# Single substitutions in a minibinder directed at DinB

The target was the bacterial DNA damage-inducible protein DinB, or possibly one domain of it. The binding site was largely helical and included a short loop, presenting several lysines and an arginine alongside hydrophobic side chains.

Target sequence: MRIIPAPQPGEYPANTAEYLKLIPTDGTVLKCLQNNIFRIKDLVYSLPEEKLLFRYAPGKWSIKETLVHIMDDERIYAYRALCFARKEKQGLPGFDQNVYAKYSGADKRTLDSIFEEYEAVRKATITLFNGLPDDALERKGIGTGSFDGGSVRALAYHIAGHEMHHYFVIKNKYLVM

Starting sequence of the 63-residue binder: SEEEKEEIRKEFMILENDLLDKNGGKLTPASAAILKKEFGDSIKVVYILDKNGKPKSFLFFFN

Backbone model:
Amino acid sequence: MRIIPAPQPGEYPANTAEYLKLIPTDGTVLKCLQNNIFRIKDLVYSLPEEKLLFRYAPGKWSIKETLVHIMDDERIYAYRALCFARKEKQGLPGFDQNVYAKYSGADKRTLDSIFEEYEAVRKATITLFNGLPDDALERKGIGTGSFDGGSVRALAYHIAGHEMHHYFVIKNKYLVM
Amino acid sequence: SEEEKEEIRKEFMILENDLLDKNGGKLTPASAAILKKEFGDSIKVVYILDKNGKPKSFLFFFN
Repeated sequence: MRIIPAPQPGEYPANTAEYLKLIPTDGTVLKCLQNNIFRIKDLVYSLPEEKLLFRYAPGKWSIKETLVHIMDDERIYAYRALCFARKEKQGLPGFDQNVYAKYSGADKRTLDSIFEEYEAVRKATITLFNGLPDDALERKGIGTGSFDGGSVRALAYHIAGHEMHHYFVIKNKYLVM
Repeated sequence: SEEEKEEIRKEFMILENDLLDKNGGKLTPASAAILKKEFGDSIKVVYILDKNGKPKSFLFFFN
């Protein structure tokens, strides 16, 4: 696993700064990504279907929708990391997470189907960052949405921190703790 | 302080990651005991039990 030093101030927007609080900043972000899948599996695989479909308040996602949202976010921001690493000059679109969750069909999927996709997406993310040239990690770009500008390495930390944010939401809101 | 709680969570995750790596992506009862010993009153442990009443997995919560 590659060591990716934590981004400096100015490499990320305010949302990413909040996510950095939830994960190690000692350079082990790819190890964190590798192990977070196990944390999330431990959280949800023992739950009955009724709980996986539970929404703790009107307008909130089910656990299944949350899992698919984590993957959607990861795909979008891993693609952005690729583009920034390739010196893309155009601004990159974000996504409307509520629209994506609405049309995801997540509630009709099994956990096995969801985690098969989750593992494939995560492996693509880890191998992307692990394979980048050393000088690509600090390259910056412009986008929209919750990561509207910053560095390639900041996107690795954004993905990991965003996942841990949802891990704590599931643990604290859906599991009655 | 919030800064102190944040630091504890990060240190916990570093040790937890090492234990997960050693155990193929699962925490064992021995790993859970190591975490509880190291972090003491900073964490609470909740056991998820199988249908036979034995620990299936472990959840950790920060104060």

The binder's first helix lay against target residues from Lys21 to Arg39 and also reached Met164, while its second strand met target Leu43, Phe168 and Lys171. All structures and effects were computed rather than measured, each effect reflecting a model's assessment of the predicted interface. Each variant was made from, and compared with, the best design so far, termed the working design.

## Serine in place of Lys10

Lys10, in the binder's first helix, rested against target Lys21, Ile23 and Pro24. In the computational screen, serine at this position was predicted to weaken binding, and it was not kept. The variant could not be placed reliably on the target, but serine was plausibly too short to cover the surface reached by lysine.

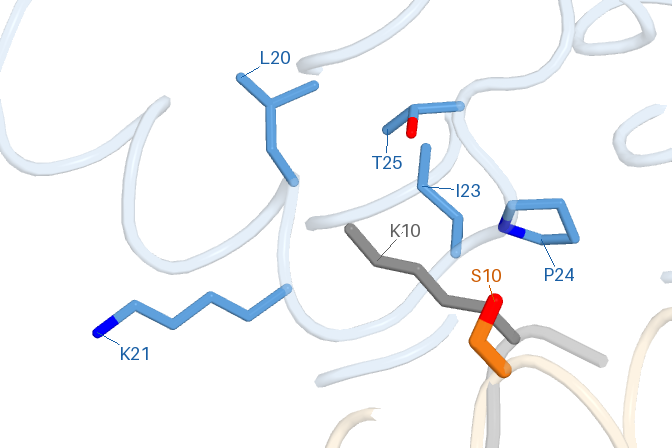
Serine (orange) in place of binder Lys10 (gray), with target Lys21, Ile23, Pro24 and Thr25 (blue). The close-ups each come from a single predicted structure, whose polar contacts are dashed; some don't hold up in repeat predictions, and the text doesn't count them.

## Arginine in place of Gly25

Gly25 lay in a binder loop and only grazed target Phe38. When the binder took on arginine here, its predicted engagement was severely impaired, and glycine was retained. No dependable binding geometry emerged. The loop may have needed a backbone conformation that favors glycine, or lacked room for a long side chain.

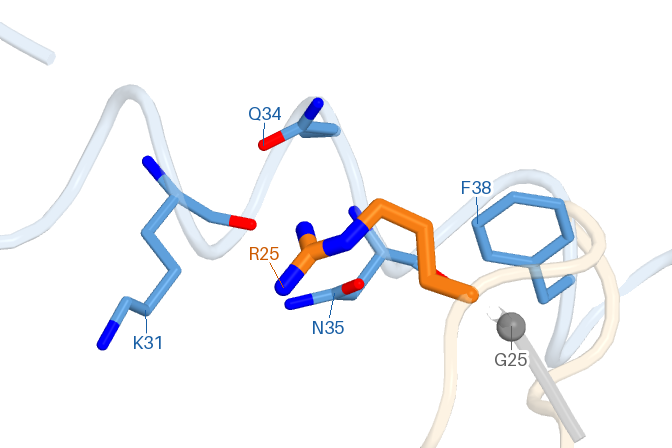
Arginine in place of binder Gly25, overlaid on the working design's pose, with target Lys31, Gln34, Asn35 and Phe38.

## Serine in place of Phe60

Phe60, in the binder's second strand, hydrogen-bonded through its backbone to target Lys171. Against the working design, the serine variant lost on predicted affinity and was set aside. Its placement was uncertain. Since serine can make the same backbone bond, the ring may have mattered indirectly, by holding the strand in position.

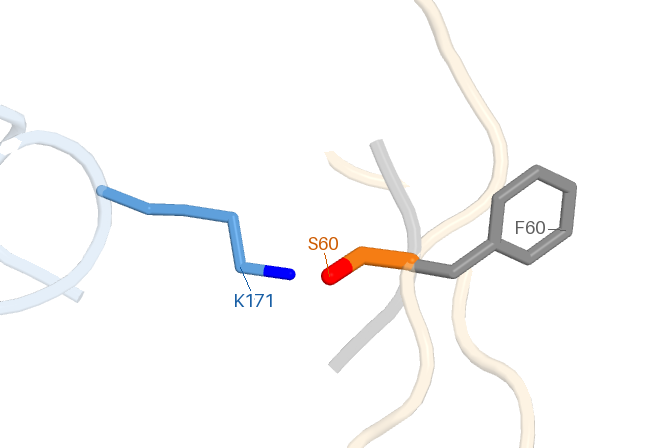
Serine in place of binder Phe60, overlaid on the working design's pose, with target Lys171.

## Glycine in place of Phe62

Binder Phe62 lay against target Phe168. Once glycine was introduced, the modelled interaction weakened sharply, and the substitution was dropped. The complex was poorly defined. Glycine removes the aromatic ring and also makes a strand more flexible, so either effect could have contributed.

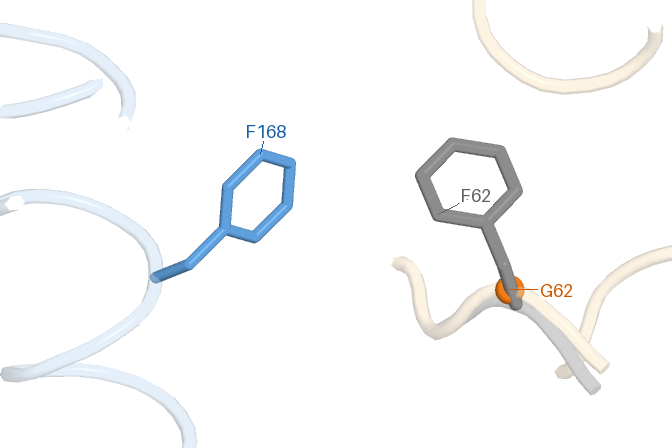
Glycine in place of binder Phe62, overlaid on the working design's pose, with target Phe168.

## Tryptophan in place of Asp21

Asp21, in the binder's first helix, packed against target Lys31, formed a salt bridge with it and hydrogen-bonded to target Asn35. Following substitution with tryptophan, the binder was predicted to bind more weakly, so aspartate stayed. The new contacts could not be established, although a bulky, uncharged indole could not have maintained the salt bridge.

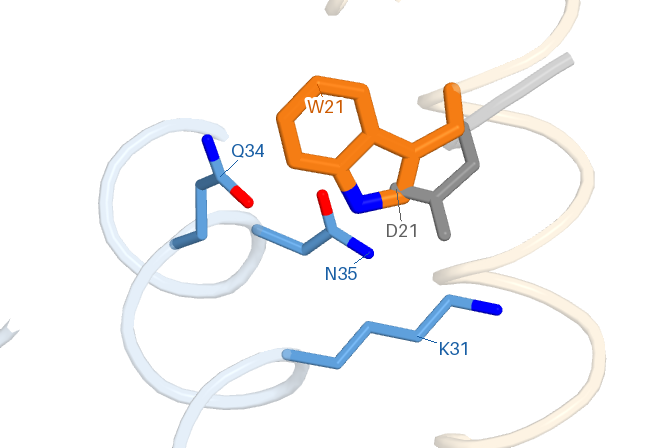
Tryptophan in place of binder Asp21, with target Lys31, Gln34 and Asn35.

## Isoleucine in place of Glu16

Glu16, on the same binder helix, formed a salt bridge with target Arg39. In the isoleucine variant, the computed hold on the target was far weaker, and the working design stood. No trustworthy pose was obtained. Loss of the charge pair was a likely cause, perhaps compounded by placing a beta-branched residue in a helix.

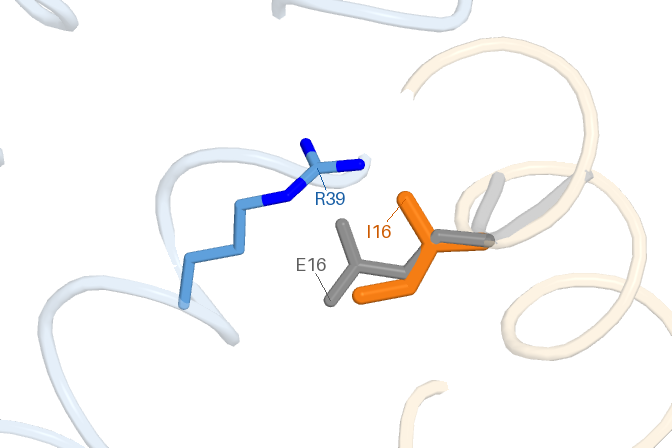
Isoleucine in place of binder Glu16, overlaid on the working design's pose, with target Arg39.

## Leucine in place of Phe61

Phe61, in the binder's second strand, leaned on target Lys171. Leucine here was predicted to weaken binding greatly and was not adopted. The variant's orientation was unresolved. Hydrophobicity alone seemed insufficient, possibly because a flat ring offers the lysine chain a broader surface than leucine does.

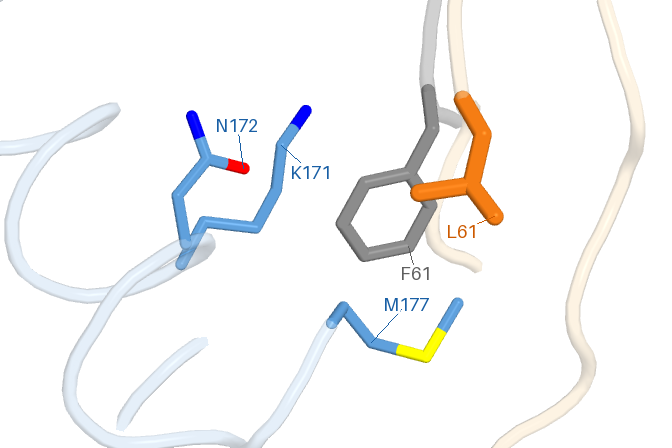
Leucine in place of binder Phe61, overlaid on the working design's pose, with target Lys171, Asn172 and Met177.

## Isoleucine in place of Val46

Val46, in the binder's first strand, had no persistent contact with the target. With isoleucine there, predicted engagement was roughly preserved, and the working design kept valine. Isoleucine likewise found no consistent partner, as might be expected of a conservative substitution outside the interface. Elsewhere, binder Lys10 lost its packing against target Pro24 at no evident cost.

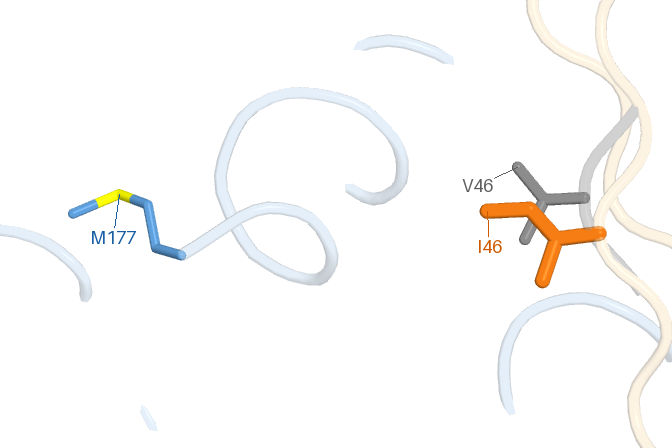
Isoleucine in place of binder Val46, with target Met177.

## Arginine in place of Leu59

Leu59, in the binder's second strand, made a hydrophobic contact with target Leu43. The arginine variant fell far behind the working design in predicted affinity and was discarded. It had no well-supported pose. A positive charge was probably ill suited to a nonpolar contact close to target Arg39 and Lys171.

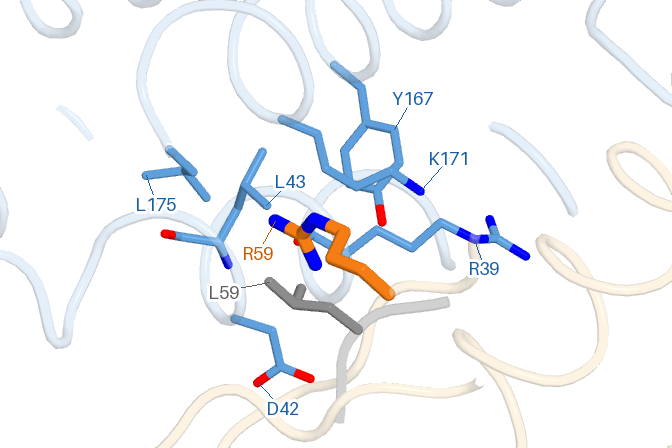
Arginine in place of binder Leu59, overlaid on the working design's pose, with target Arg39, Asp42, Leu43, Tyr167 and Lys171.

## Valine in place of Leu20

Leu20, in the binder's first helix, sat against target Asn35. Once valine was introduced, the computed interaction weakened greatly, and leucine was kept. The binder could not be positioned with confidence. Valine's shorter reach and lower helical propensity were both plausible explanations.

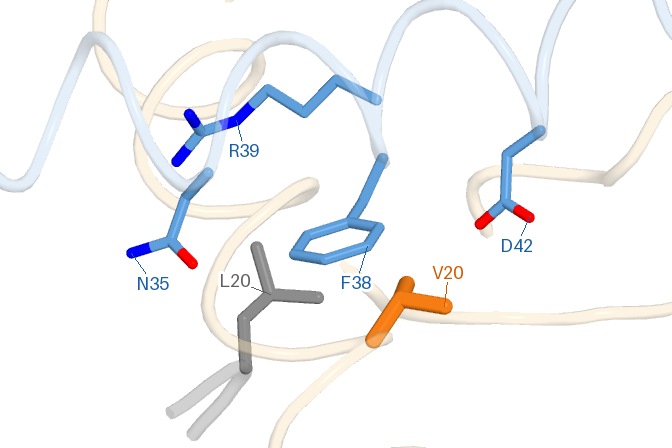
Valine in place of binder Leu20, overlaid on the working design's pose, with target Asn35, Phe38, Arg39 and Asp42.

## Threonine in place of Leu20

The same binder leucine, packed against target Asn35, was next replaced with threonine. Following this substitution, the binder was expected to bind far more weakly, and the variant was set aside. Its pose was also uncertain. Threonine and valine differ in polarity but are both short and beta-branched, suggesting that shape was the shared problem.

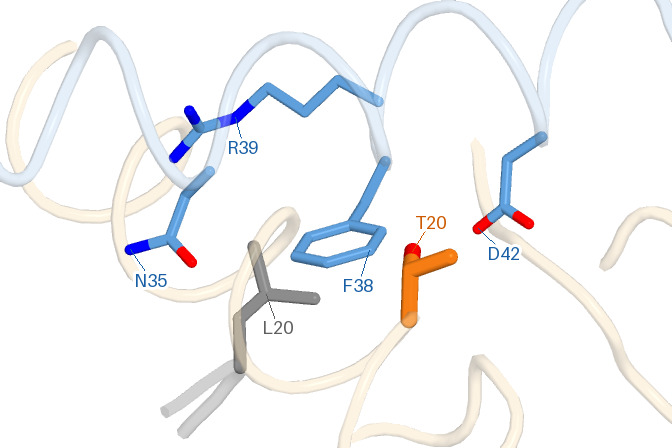
Threonine in place of binder Leu20, overlaid on the working design's pose, with target Asn35, Phe38, Arg39 and Asp42.

## Phenylalanine in place of Asp21

Phenylalanine replaced the binder aspartate that paired with target Lys31 and hydrogen-bonded to target Asn35. In this variant, the modelled hold on the target was weaker, and Asp21 remained. No reliable contacts could be assigned. As with tryptophan, the loss of polar bonds was a reasonable explanation, although neither variant separated it from the added bulk.

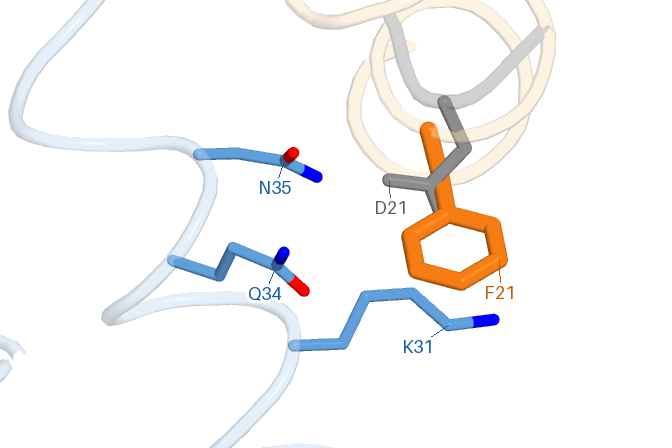
Phenylalanine in place of binder Asp21, with target Lys31, Gln34 and Asn35.

## Arginine in place of Glu6

Glu6, early in the binder's first helix, lay alongside target Lys21. In the screen, arginine was predicted to weaken binding substantially and was not carried forward. The arrangement of the complex was left in doubt, but reversing the charge beside a lysine probably introduced repulsion.

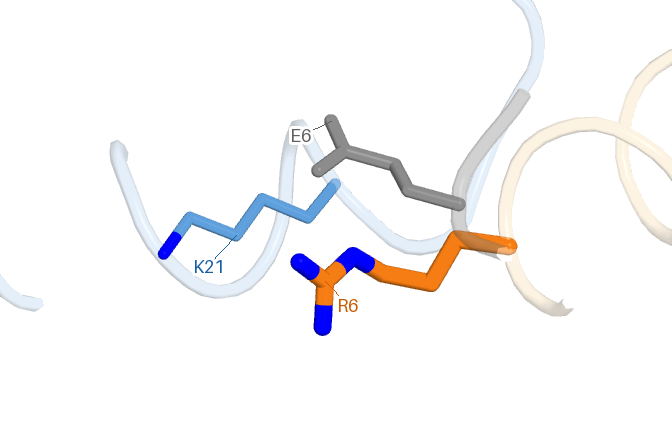
Arginine in place of binder Glu6, with target Lys21.

## Tyrosine in place of Met13

Met13, midway along the binder's first helix, nestled against target Ile23, Pro24 and Met164. When the binder took on tyrosine, its predicted engagement was strongly impaired, so methionine was retained. No convincing pose was found. This hydrophobic patch may have accommodated a flexible chain more readily than a rigid ring bearing a hydroxyl.

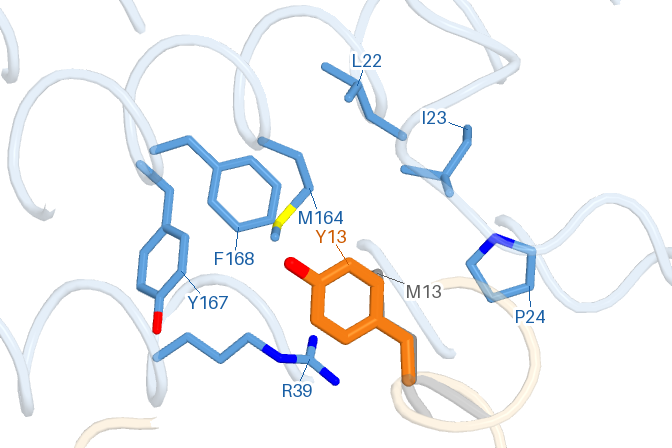
Tyrosine in place of binder Met13, overlaid on the working design's pose, with target Ile23, Pro24, Arg39, Met164 and Phe168.

## Tyrosine in place of Phe58

Phe58, in the binder's second strand, made no sustained contact with the target. The tyrosine variant won on predicted affinity by a wide margin and became the working design.

Tyr58 itself only brushed target Asp42, and the firmer new contacts arose elsewhere. Binder Arg9 hydrogen-bonded to the backbone of target Lys21, and Leu27, in a binder loop, settled against target Phe38 and Asp42. The tyrosine's own contact did not explain so large a gain. Its added hydroxyl may have altered the binder's packing or seating so that other residues fitted better.

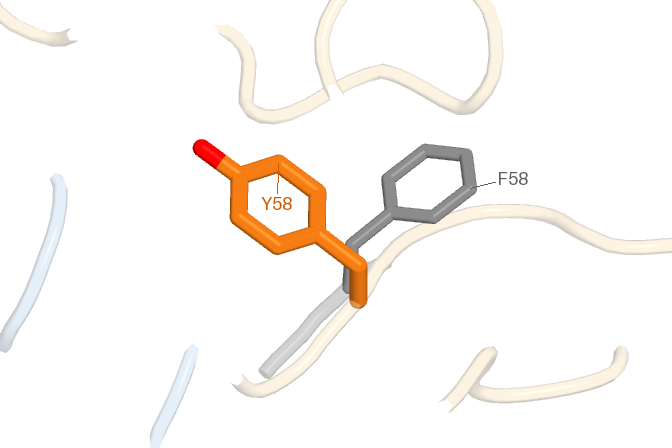
Tyrosine in place of binder Phe58, with no target residue near enough to be drawn.

## Histidine in place of Arg9

In the Tyr58 working design, binder Arg9 hydrogen-bonded to the backbone of target Lys21 and packed against target Leu22 and Phe168. Once histidine was introduced, the predicted interaction strengthened, and the substitution was carried forward alongside Tyr58.

His9 kept both packing contacts, while its hydrogen bond went to the backbone of target Leu22. Binder Met13 lost contact with target Ile23. A compact, mostly neutral ring may have suited these hydrophobic neighbors better than arginine, while bringing less positive charge to a lysine-rich site.

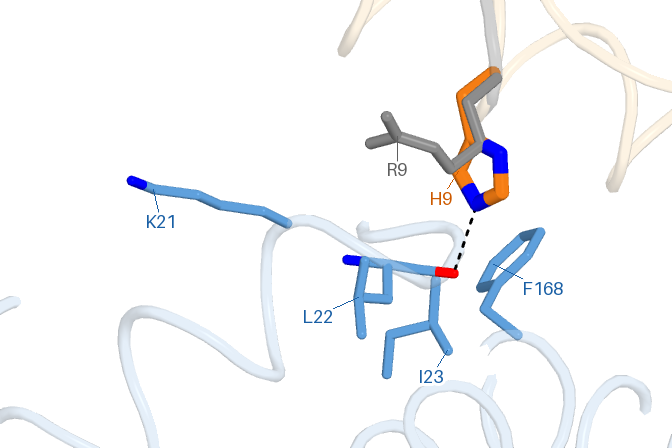
Histidine in place of binder Arg9, with target Lys21, Leu22, Ile23 and Phe168.

## Glutamate in place of Lys36

Lys36, in the binder's second helix, had no regular partner on the target. Following substitution with glutamate, the binder was predicted to bind more weakly, and lysine stayed. Glutamate made no lasting contact either, so the interface did not account for the result. The charge reversal might have disturbed interactions within the binder.

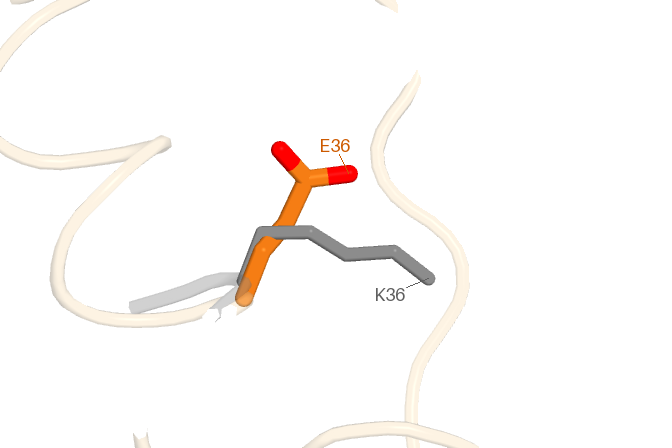
Glutamate in place of binder Lys36, with no target residue near enough to be drawn.

## Serine in place of Lys10, with His9 and Tyr58 present

In this working design, binder Lys10 lay against target Lys21, Ile23 and Pro24 and also hydrogen-bonded to target Thr25. In the serine variant, the predicted hold on the target was much weaker, and lysine was kept.

Ser10 only skimmed target Ile23, Pro24 and Thr25. Binder Glu6 gained a salt bridge with target Lys21, and binder Met13 met target Arg39, but these did not compensate. Serine was thus disfavored in both backgrounds, consistent with a need for a long side chain to reach this loop.

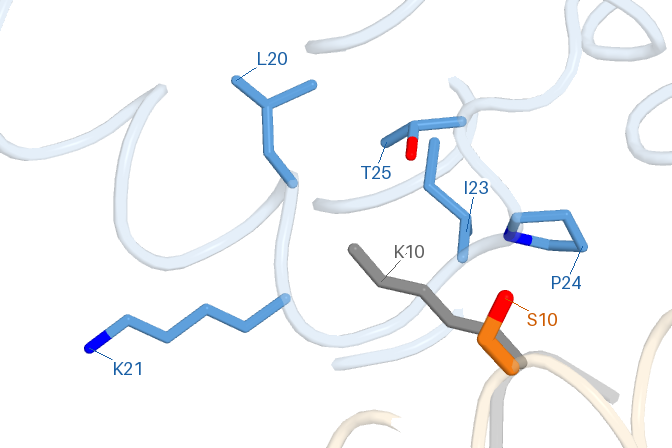
Serine in place of binder Lys10, with target Lys21, Ile23, Pro24 and Thr25.

## The resulting design and the preferences of the site

The best design carried histidine in place of Arg9 and tyrosine in place of Phe58. It was predicted to bind far more strongly than the starting design, and its interface was modelled with confidence.

Final sequence: SEEEKEEIHKEFMILENDLLDKNGGKLTPASAAILKKEFGDSIKVVYILDKNGKPKSYLFFFN

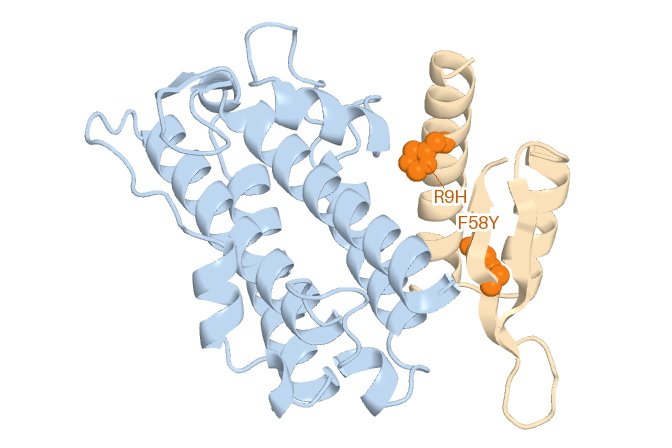
The final complex, with the target in pale blue, the binder in pale orange and the substituted side chains, His9 and Tyr58, as orange spheres.

The predictions favored a binder helix that presented acidic side chains to the target's basic ones, with Glu6 beside target Lys21, Glu16 paired with target Arg39, and Asp21 and the untested Asp18 paired with target Lys31. Along the same helix, they favored histidine at position 9 against target Leu22 and Phe168, a long lysine at 10 and a flexible methionine at 13 against the target loop around Pro24, and leucine at 20 against target Asn35.

In the binder's second strand, the predictions favored tyrosine at 58, leucine at 59 and phenylalanine at 60 to 62. In the final complex, binder Phe60 and Phe61 engaged target Lys171, while binder Leu27 and Ser57 met target Asp42. Binder Leu59 and Phe62 were tested only in the starting design and were no longer among the final contacts, so their roles were less certain.

The substitutions to avoid, on this computed evidence, were those that traded the binder's salt-bridging acids for hydrophobic residues, shortened the side chains at 10 or 20, put tyrosine at 13 or removed the strand's aromatic rings. Arginine at 6, 25 or 59 and glutamate at 36 were also disfavored. Overall, the predictions favored an acidic helix with closely fitted packing residues, supported by a largely aromatic strand.